Researcher: The target is a bacterial HotDog ACOT-type domain-containing protein: MEKVTSNICKTKDIGTYGNLFGGVMLAWVDEAAGIYAMKKTGEKHMVTLRFGEVLFRKPVKVGDIVEFYCGNGKVGNSSFSFDIKAVVDGIDVFSTDCTLVALDSEGRPKTIDQK

The starting nanobody, numbered sequentially along its chain, is: EVQLQESGGGLVQAGGSLRLSCAASGSSISFAILGWYRQAPGKQREVVAVILTVGITFYVDSVKGRFTISRDNAKNTVYLQMNSLKPEDTAVYYCNVRIFRRGVREEWGKGTLVTVSS

The two are predicted to dock like this:
Amino acid sequence: MEKVTSNICKTKDIGTYGNLFGGVMLAWVDEAAGIYAMKKTGEKHMVTLRFGEVLFRKPVKVGDIVEFYCGNGKVGNSSFSFDIKAVVDGIDVFSTDCTLVALDSEGRPKTIDQK
Amino acid sequence: EVQLQESGGGLVQAGGSLRLSCAASGSSISFAILGWYRQAPGKQREVVAVILTVGITFYVDSVKGRFTISRDNAKNTVYLQMNSLKPEDTAVYYCNVRIFRRGVREEWGKGTLVTVSS
């Protein structure tokens, strides 16, 4: 798996329970997924179609540096599917798999011409 | 460079409604993750709602069922519909955009004040 992005959990990112808000975590996941998919396919416009099973494995606290890893990519016709995880201090704190879709300039699915 | 301008804040009685708008310029929000944050007097800024590129939304518990985040990519604008407002919703509301077309760029609006009177 390859490191794609990292983010620092800040006080603005905390939910009701004093842990990183799940919506912020998934925003960071969606960001890393988009970057990874564009990098691996060469497509300029990749948007998330779906997430698989989402596992919040451990809480994330203010000051934690959250590192995002992606791998095991598989190209479909207009789609790209892969695994993603988040790591804090070498420990897996989040994992899912996802599928992104390549879009043309009009927002319609397009064939991925893998290089 | 992305620039953000919020509007729609104001004074409203408890139980009332407001719709906040945040117009983006300089880049398209079609491939952006968008959020609304708020800062009450004497408090730290906190997340309120997030909308992903595919339109999936998340809300903090205190606003679930009352607030709705939405996006209009054609108008390059993000909205926060706030219903059943309570005095504890009084805050400056900020829009946030994260765009990942050429690396990650995060930008904040200047904020719009919402005051909810009892």

Modeller: All structures and binding outcomes here are computed predictions, not measurements.

Researcher: What does F58P do in the nanobody's CDR2?

Modeller: It is predicted to stabilize the complex, and becomes the running best. The phenylalanine lies against target F21, G23 and L26. Proline keeps F21 and G23 but gives up L26, while binder V54 gains contact with target F51. A compact, rigid ring may suit this spot, letting the loop settle differently.

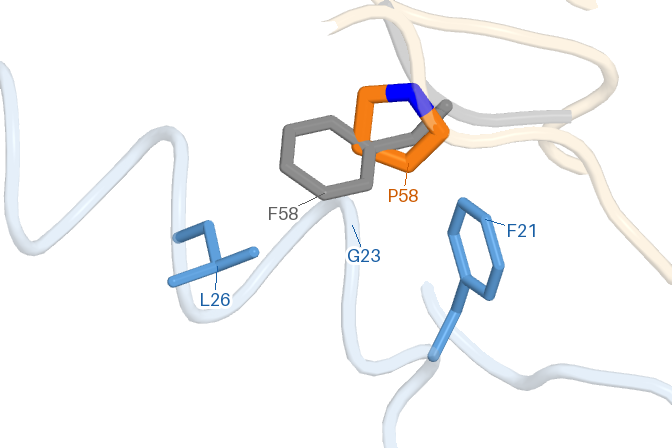
F58P beside target F21, G23 and L26, with the old side chain gray, the new one orange and target residues blue. Throughout, dashed lines are the polar contacts of just the one model drawn; only those that persist from model to model count as bonds in the text.

Researcher: And E106D, in CDR3?

Modeller: This candidate is less likely to bind, by the model, so it is dropped. The glutamate only grazes target K12, and aspartate has no lasting contact. It keeps the negative charge but is a carbon shorter, perhaps too short to approach the lysine.

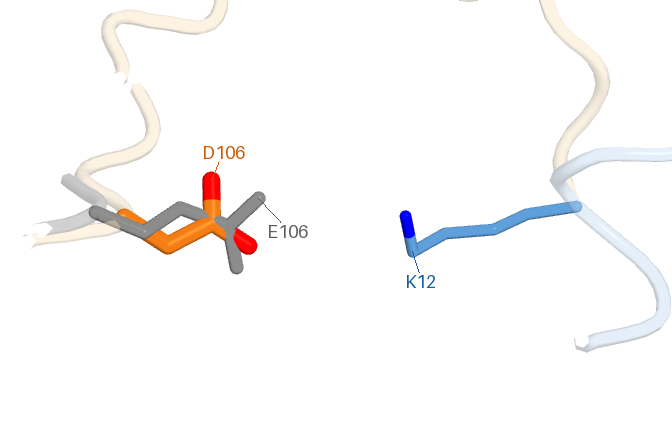
E106D near target K12.

Researcher: How does R101M fare, also in CDR3?

Modeller: It is predicted to impair binding, and the running best stands. The arginine brushes target H45, whereas methionine rests against target M38, and binder V54 picks up target L49. These added hydrophobic contacts look reasonable and do not explain the setback.

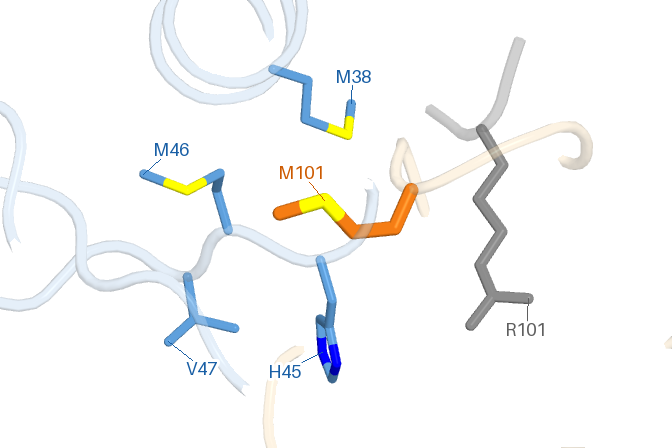
R101M with target M38, H45, M46 and V47.

Researcher: What about T53E+V54Q in CDR2?

Modeller: The pair is predicted to destabilize the complex greatly and is discarded. Binder T53 hydrogen-bonds to target D30 and T48, while V54 sits against target T48 and F51. With both replaced, no reliable binding arrangement emerges. Glutamate would bring a negative charge up to D30, a plausible problem, but this candidate cannot separate the two replacements.

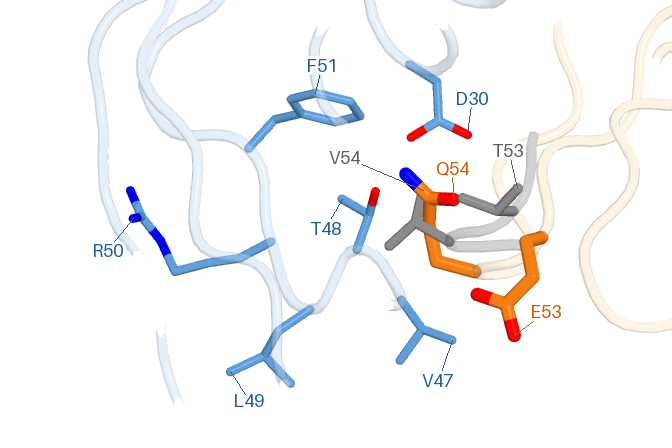
T53E+V54Q with target D30, T48 and F51.

Researcher: Suppose the running best takes F31W+R98S, in CDR1 and CDR3.

Modeller: It becomes far less likely to bind, by the model, so neither is kept. Binder F31 leans on target V47, and R98 hydrogen-bonds to target N7 and forms a salt bridge with target E31. The candidate cannot be placed with confidence. Serine is too short and uncharged to stand in for arginine, and tryptophan may crowd its site. Either could be responsible.

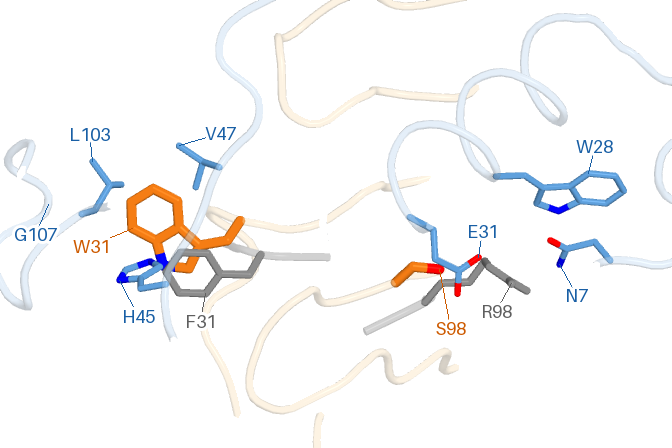
F31W+R98S with target N7, E31 and V47.

Researcher: What does R98E do by itself?

Modeller: It is predicted to impair binding severely and is set aside. The arginine's links to target N7 and E31 give way to an uncertain placement of the whole nanobody. Reversing the charge probably turns attraction to E31 into repulsion. As a single replacement, this shows that the prediction is sensitive to position 98 itself.

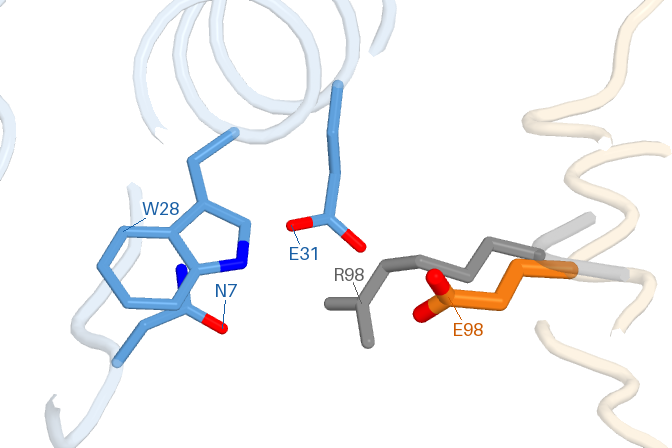
R98E, laid onto the earlier design's pose, with target N7, W28 and E31.

Researcher: How about L52E+V54T in CDR2?

Modeller: The model makes this candidate much less likely to bind, and it goes no further. Binder L52 covers L26 and A27 on a target helix, and V54 meets target T48 and F51. Afterward there is no dependable pose. Both replacements add polarity, and a glutamate on that hydrophobic patch, close to target D30, seems costly, though its share is unknown.

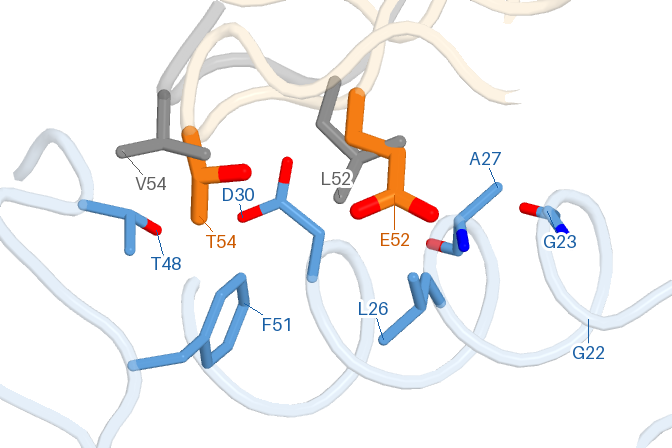
L52E+V54T, laid onto the earlier design's pose, with target L26, A27, D30, T48 and F51.

Researcher: What happens with V50S+P58F, both in CDR2?

Modeller: They are predicted to destabilize the complex sharply, so V50 and P58 stay. Binder V50 touches target G23, and P58 touches target F21 and G23; the candidate has no trustworthy pose. The starting design does dock with F58, which casts suspicion on serine. Glycine leaves an exposed patch of helix that valine may cover better than a small polar group.

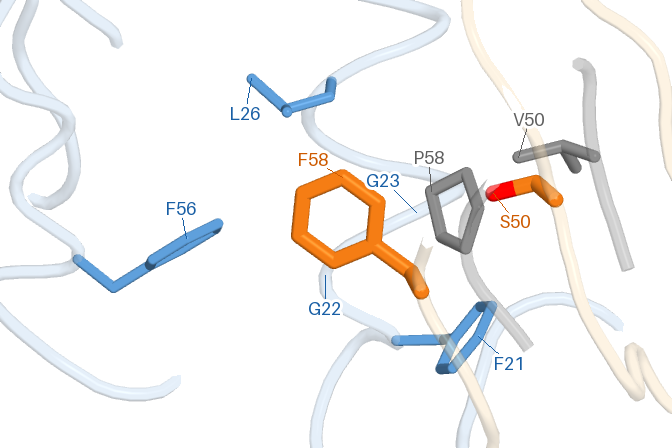
V50S+P58F with target F21, G23 and L26.

Researcher: And L52Y+R101G, in CDR2 and CDR3?

Modeller: Binding is predicted to be heavily impaired, and the running best is unchanged. Binder L52 fits against target L26 and A27, while R101 only skims target H45. The candidate's position on the target is unresolved. Tyrosine may be too bulky against the helix, or glycine may loosen CDR3.

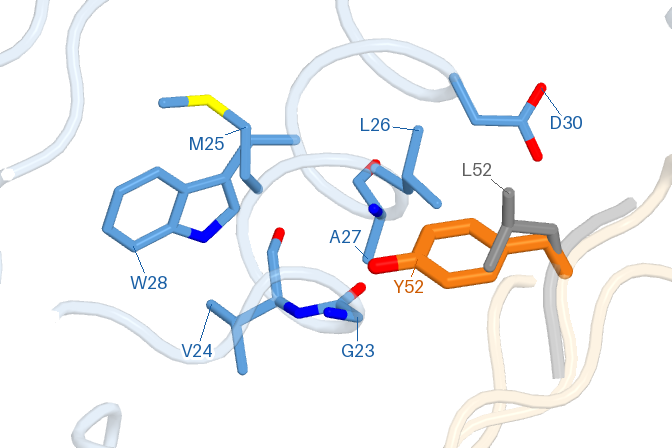
L52Y, laid onto the earlier design's pose, with target L26, A27 and D30.

Researcher: What comes of F100Y+R102S in CDR3?

Modeller: This pair is predicted to improve binding, and both join P58 in the running best. Binder F100 lies along target E31, G34 and I35. Tyrosine keeps these, adds M38 and hydrogen-bonds to the backbone of target M46. Position 102 has no stable contact before or after. Elsewhere, binder R105 gains a salt bridge with target E31, and V54 reaches target L49. A ring with a hydrogen-bonding tip is an appealing explanation, but serine could contribute indirectly.

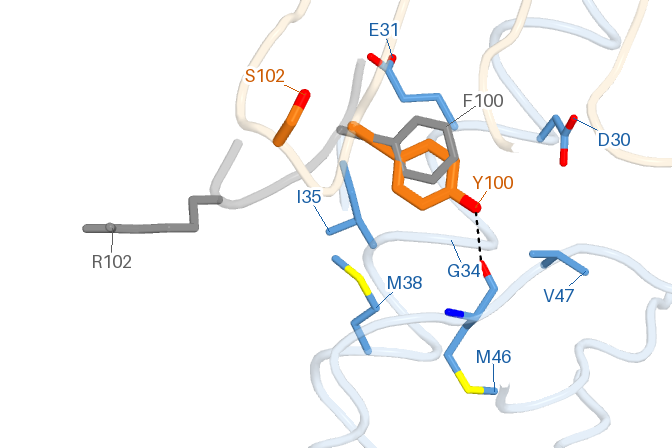
F100Y+R102S with target E31, G34, I35, M38 and M46.

Researcher: What is the effect of V50A in CDR2?

Modeller: The nanobody is far less likely to bind, by the model, so valine remains. Its contact is with target G23, and with alanine no convincing pose is found. Alanine is still nonpolar, so together with the serine candidate this suggests that size matters. Valine may fill space over the glycine or support neighboring binder residues.

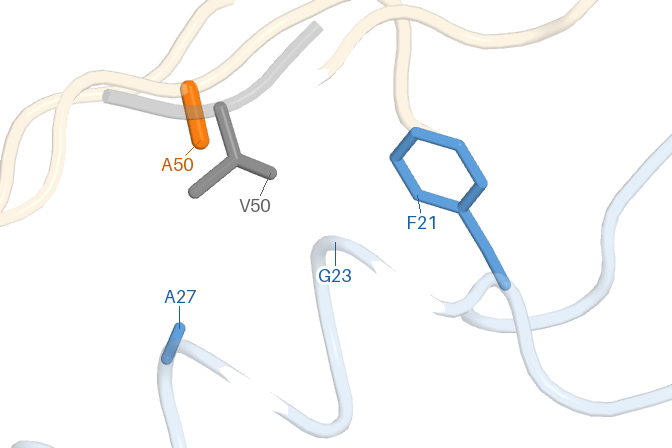
V50A with target F21, G23 and A27.

Researcher: How does P58Y+R105S, in CDR2 and CDR3, compare?

Modeller: It is predicted to destabilize the complex substantially and is not retained. Tyrosine adds target L26 to proline's contacts with F21 and G23, but serine gives up the salt bridge to target E31. Binder V104 now touches E31, while binder F31, T53 and V54 lose packing against target L103, D30 and F51, respectively. The interface seems to shift, and either replacement could cause that.

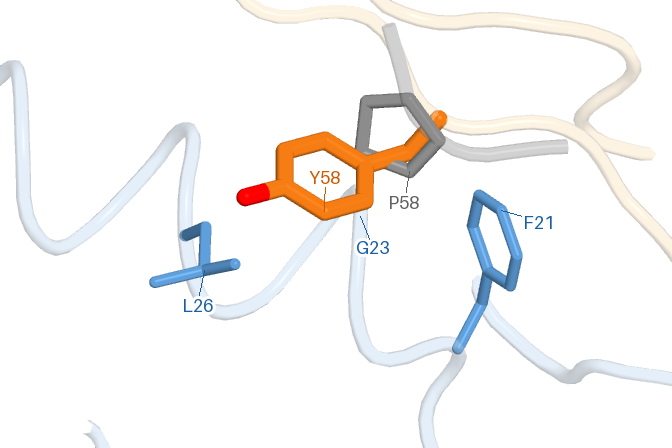
P58Y with target F21, G23 and L26.

Researcher: What about V54Q+R101M, in CDR2 and CDR3?

Modeller: Together they are predicted to improve binding greatly, and both enter the running best. Binder V54 contacts target T48, L49 and F51, whereas glutamine keeps only T48. Binder R101 contacts target M38 and H45, whereas methionine lies on H45 and V47, a sensible surface for a flexible hydrophobic chain. Binder R45 also gains packing with target K12, and R98 with target E31.

Researcher: Haven't both replacements appeared before?

Modeller: Yes. R101M was unfavorable alone, before Y100 and S102 arrived, and V54Q was unfavorable alongside T53E, which now looks the likelier culprit. Their value appears to depend on their neighbors, and neither can take the credit alone.

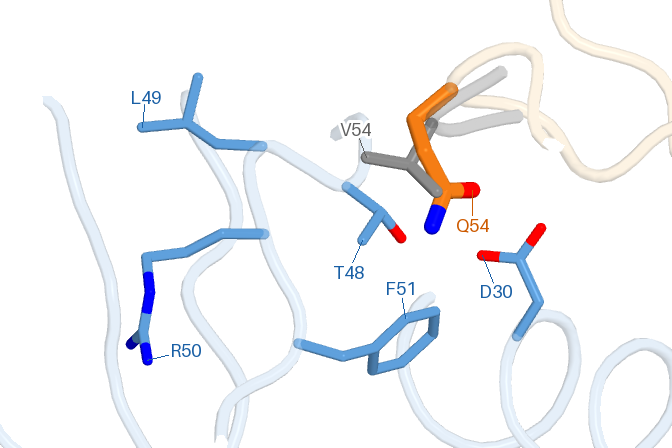
V54Q with target T48, L49 and F51.

Researcher: What does P58Y do alone on this background?

Modeller: It makes binding much less likely, by the model, and proline stays. Tyrosine again adds target L26 to F21 and G23, while binder M101 moves from target V47 to M38. With R105 still present, tyrosine is enough to cause the decline. Every comparison here favors proline over an aromatic ring, perhaps because the larger ring alters how the nanobody sits.

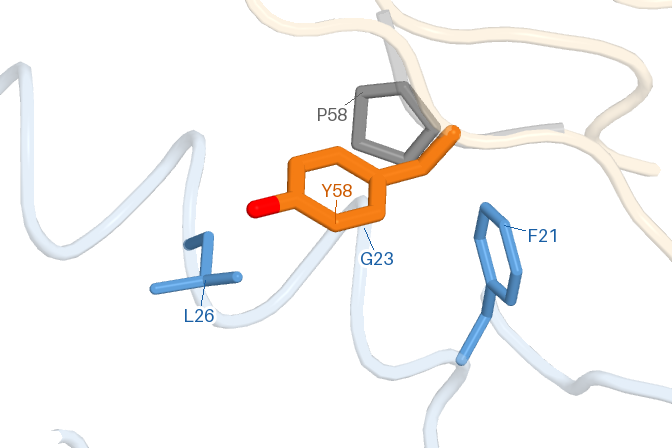
P58Y with target F21, G23 and L26.

Researcher: And Q54H+Y100S, in CDR2 and CDR3?

Modeller: A large destabilization of the complex is predicted, so both are dropped. Binder Q54 touches target T48, and Y100 spans target G34, I35 and M38 while hydrogen-bonding to the M46 backbone. The candidate has no well-defined pose. Serine retains a hydroxyl but lacks the ring's reach and surface, a likely loss, although histidine may also matter.

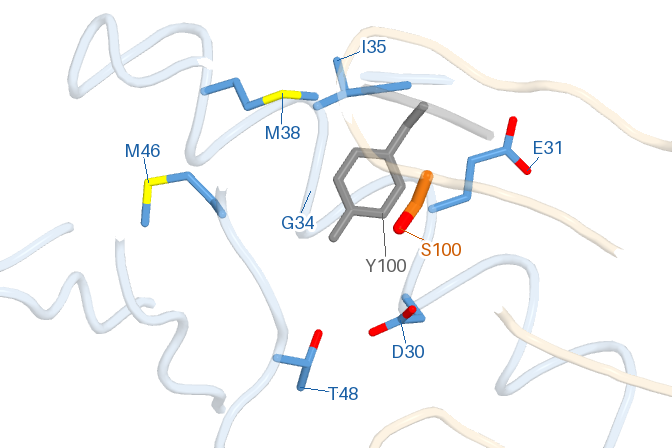
Y100S with target G34, I35, M38 and M46.

Researcher: What does V50W do in CDR2?

Modeller: It is predicted to impair binding drastically and is left out. In the running best, valine lightly touches target G23 and A27; with tryptophan, the model cannot settle on a pose. Since smaller residues also fare badly, this looks like a snug space that tryptophan overfills. A light contact does not mean a position is free to change.

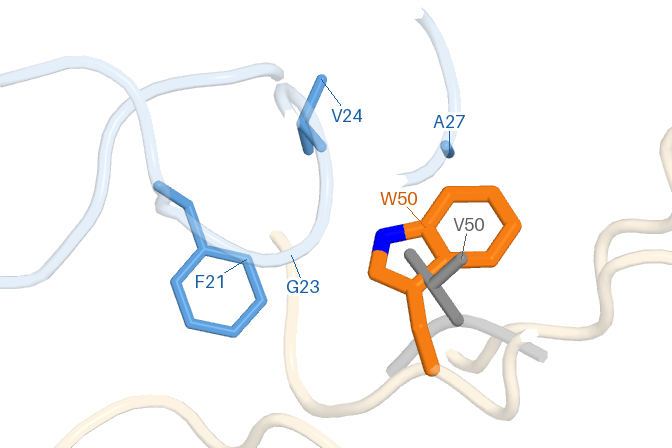
V50W with target F21, G23 and A27.

Researcher: Which design is best overall?

Modeller: The one carrying F58P+V54Q+F100Y+R101M+R102S. By the model, it is far more likely to bind than the starting nanobody, and its predicted interface is confident.

Its sequence is: EVQLQESGGGLVQAGGSLRLSCAASGSSISFAILGWYRQAPGKQREVVAVILTQGITPYVDSVKGRFTISRDNAKNTVYLQMNSLKPEDTAVYYCNVRIYMSGVREEWGKGTLVTVSS

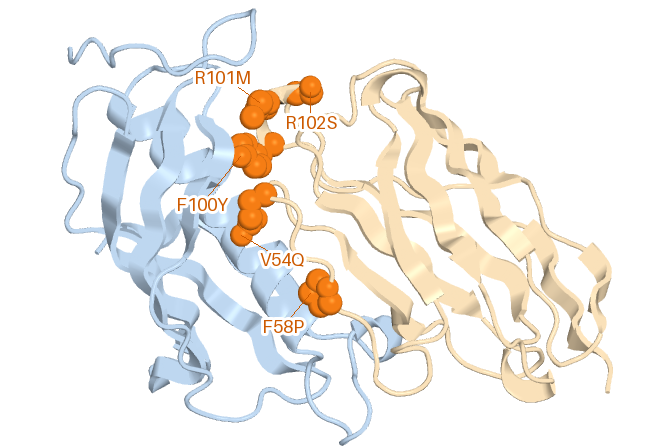
The whole final complex, with the target pale blue, the binder pale orange and side chains that differ from the start as orange spheres.

Researcher: What does this target want from a binder?

Modeller: The predictions favor close-fitting nonpolar side chains over target F21, G23, L26 and A27: valine at binder 50, proline at 58 and leucine at 52, though 52 is only varied in pairs. They favor complementary partners for the acidic part of that helix, with binder T53 hydrogen-bonding to target D30, and R98 and R105 pairing with target E31 and N7.

An aromatic residue at binder 100 covers target G34, I35 and M38, with tyrosine also bonding to the M46 backbone. In that setting, binder Q54 by target T48 and M101 by target H45 and V47 are favored together.

Binder F31 and I33 add packing from CDR1. The framework takes part too: binder Y37, R45 and W108 meet target K12, and binder V47 forms a backbone hydrogen bond with it, though none of these framework positions is varied.

The predictions argue against acidic residues facing target D30 or E31, shortening binder E106, shrinking or enlarging binder V50, and aromatic rings at binder 58. Extra contacts alone do not make a better predicted binder, and a replacement that is unfavorable in one setting can belong to a favorable pair in another.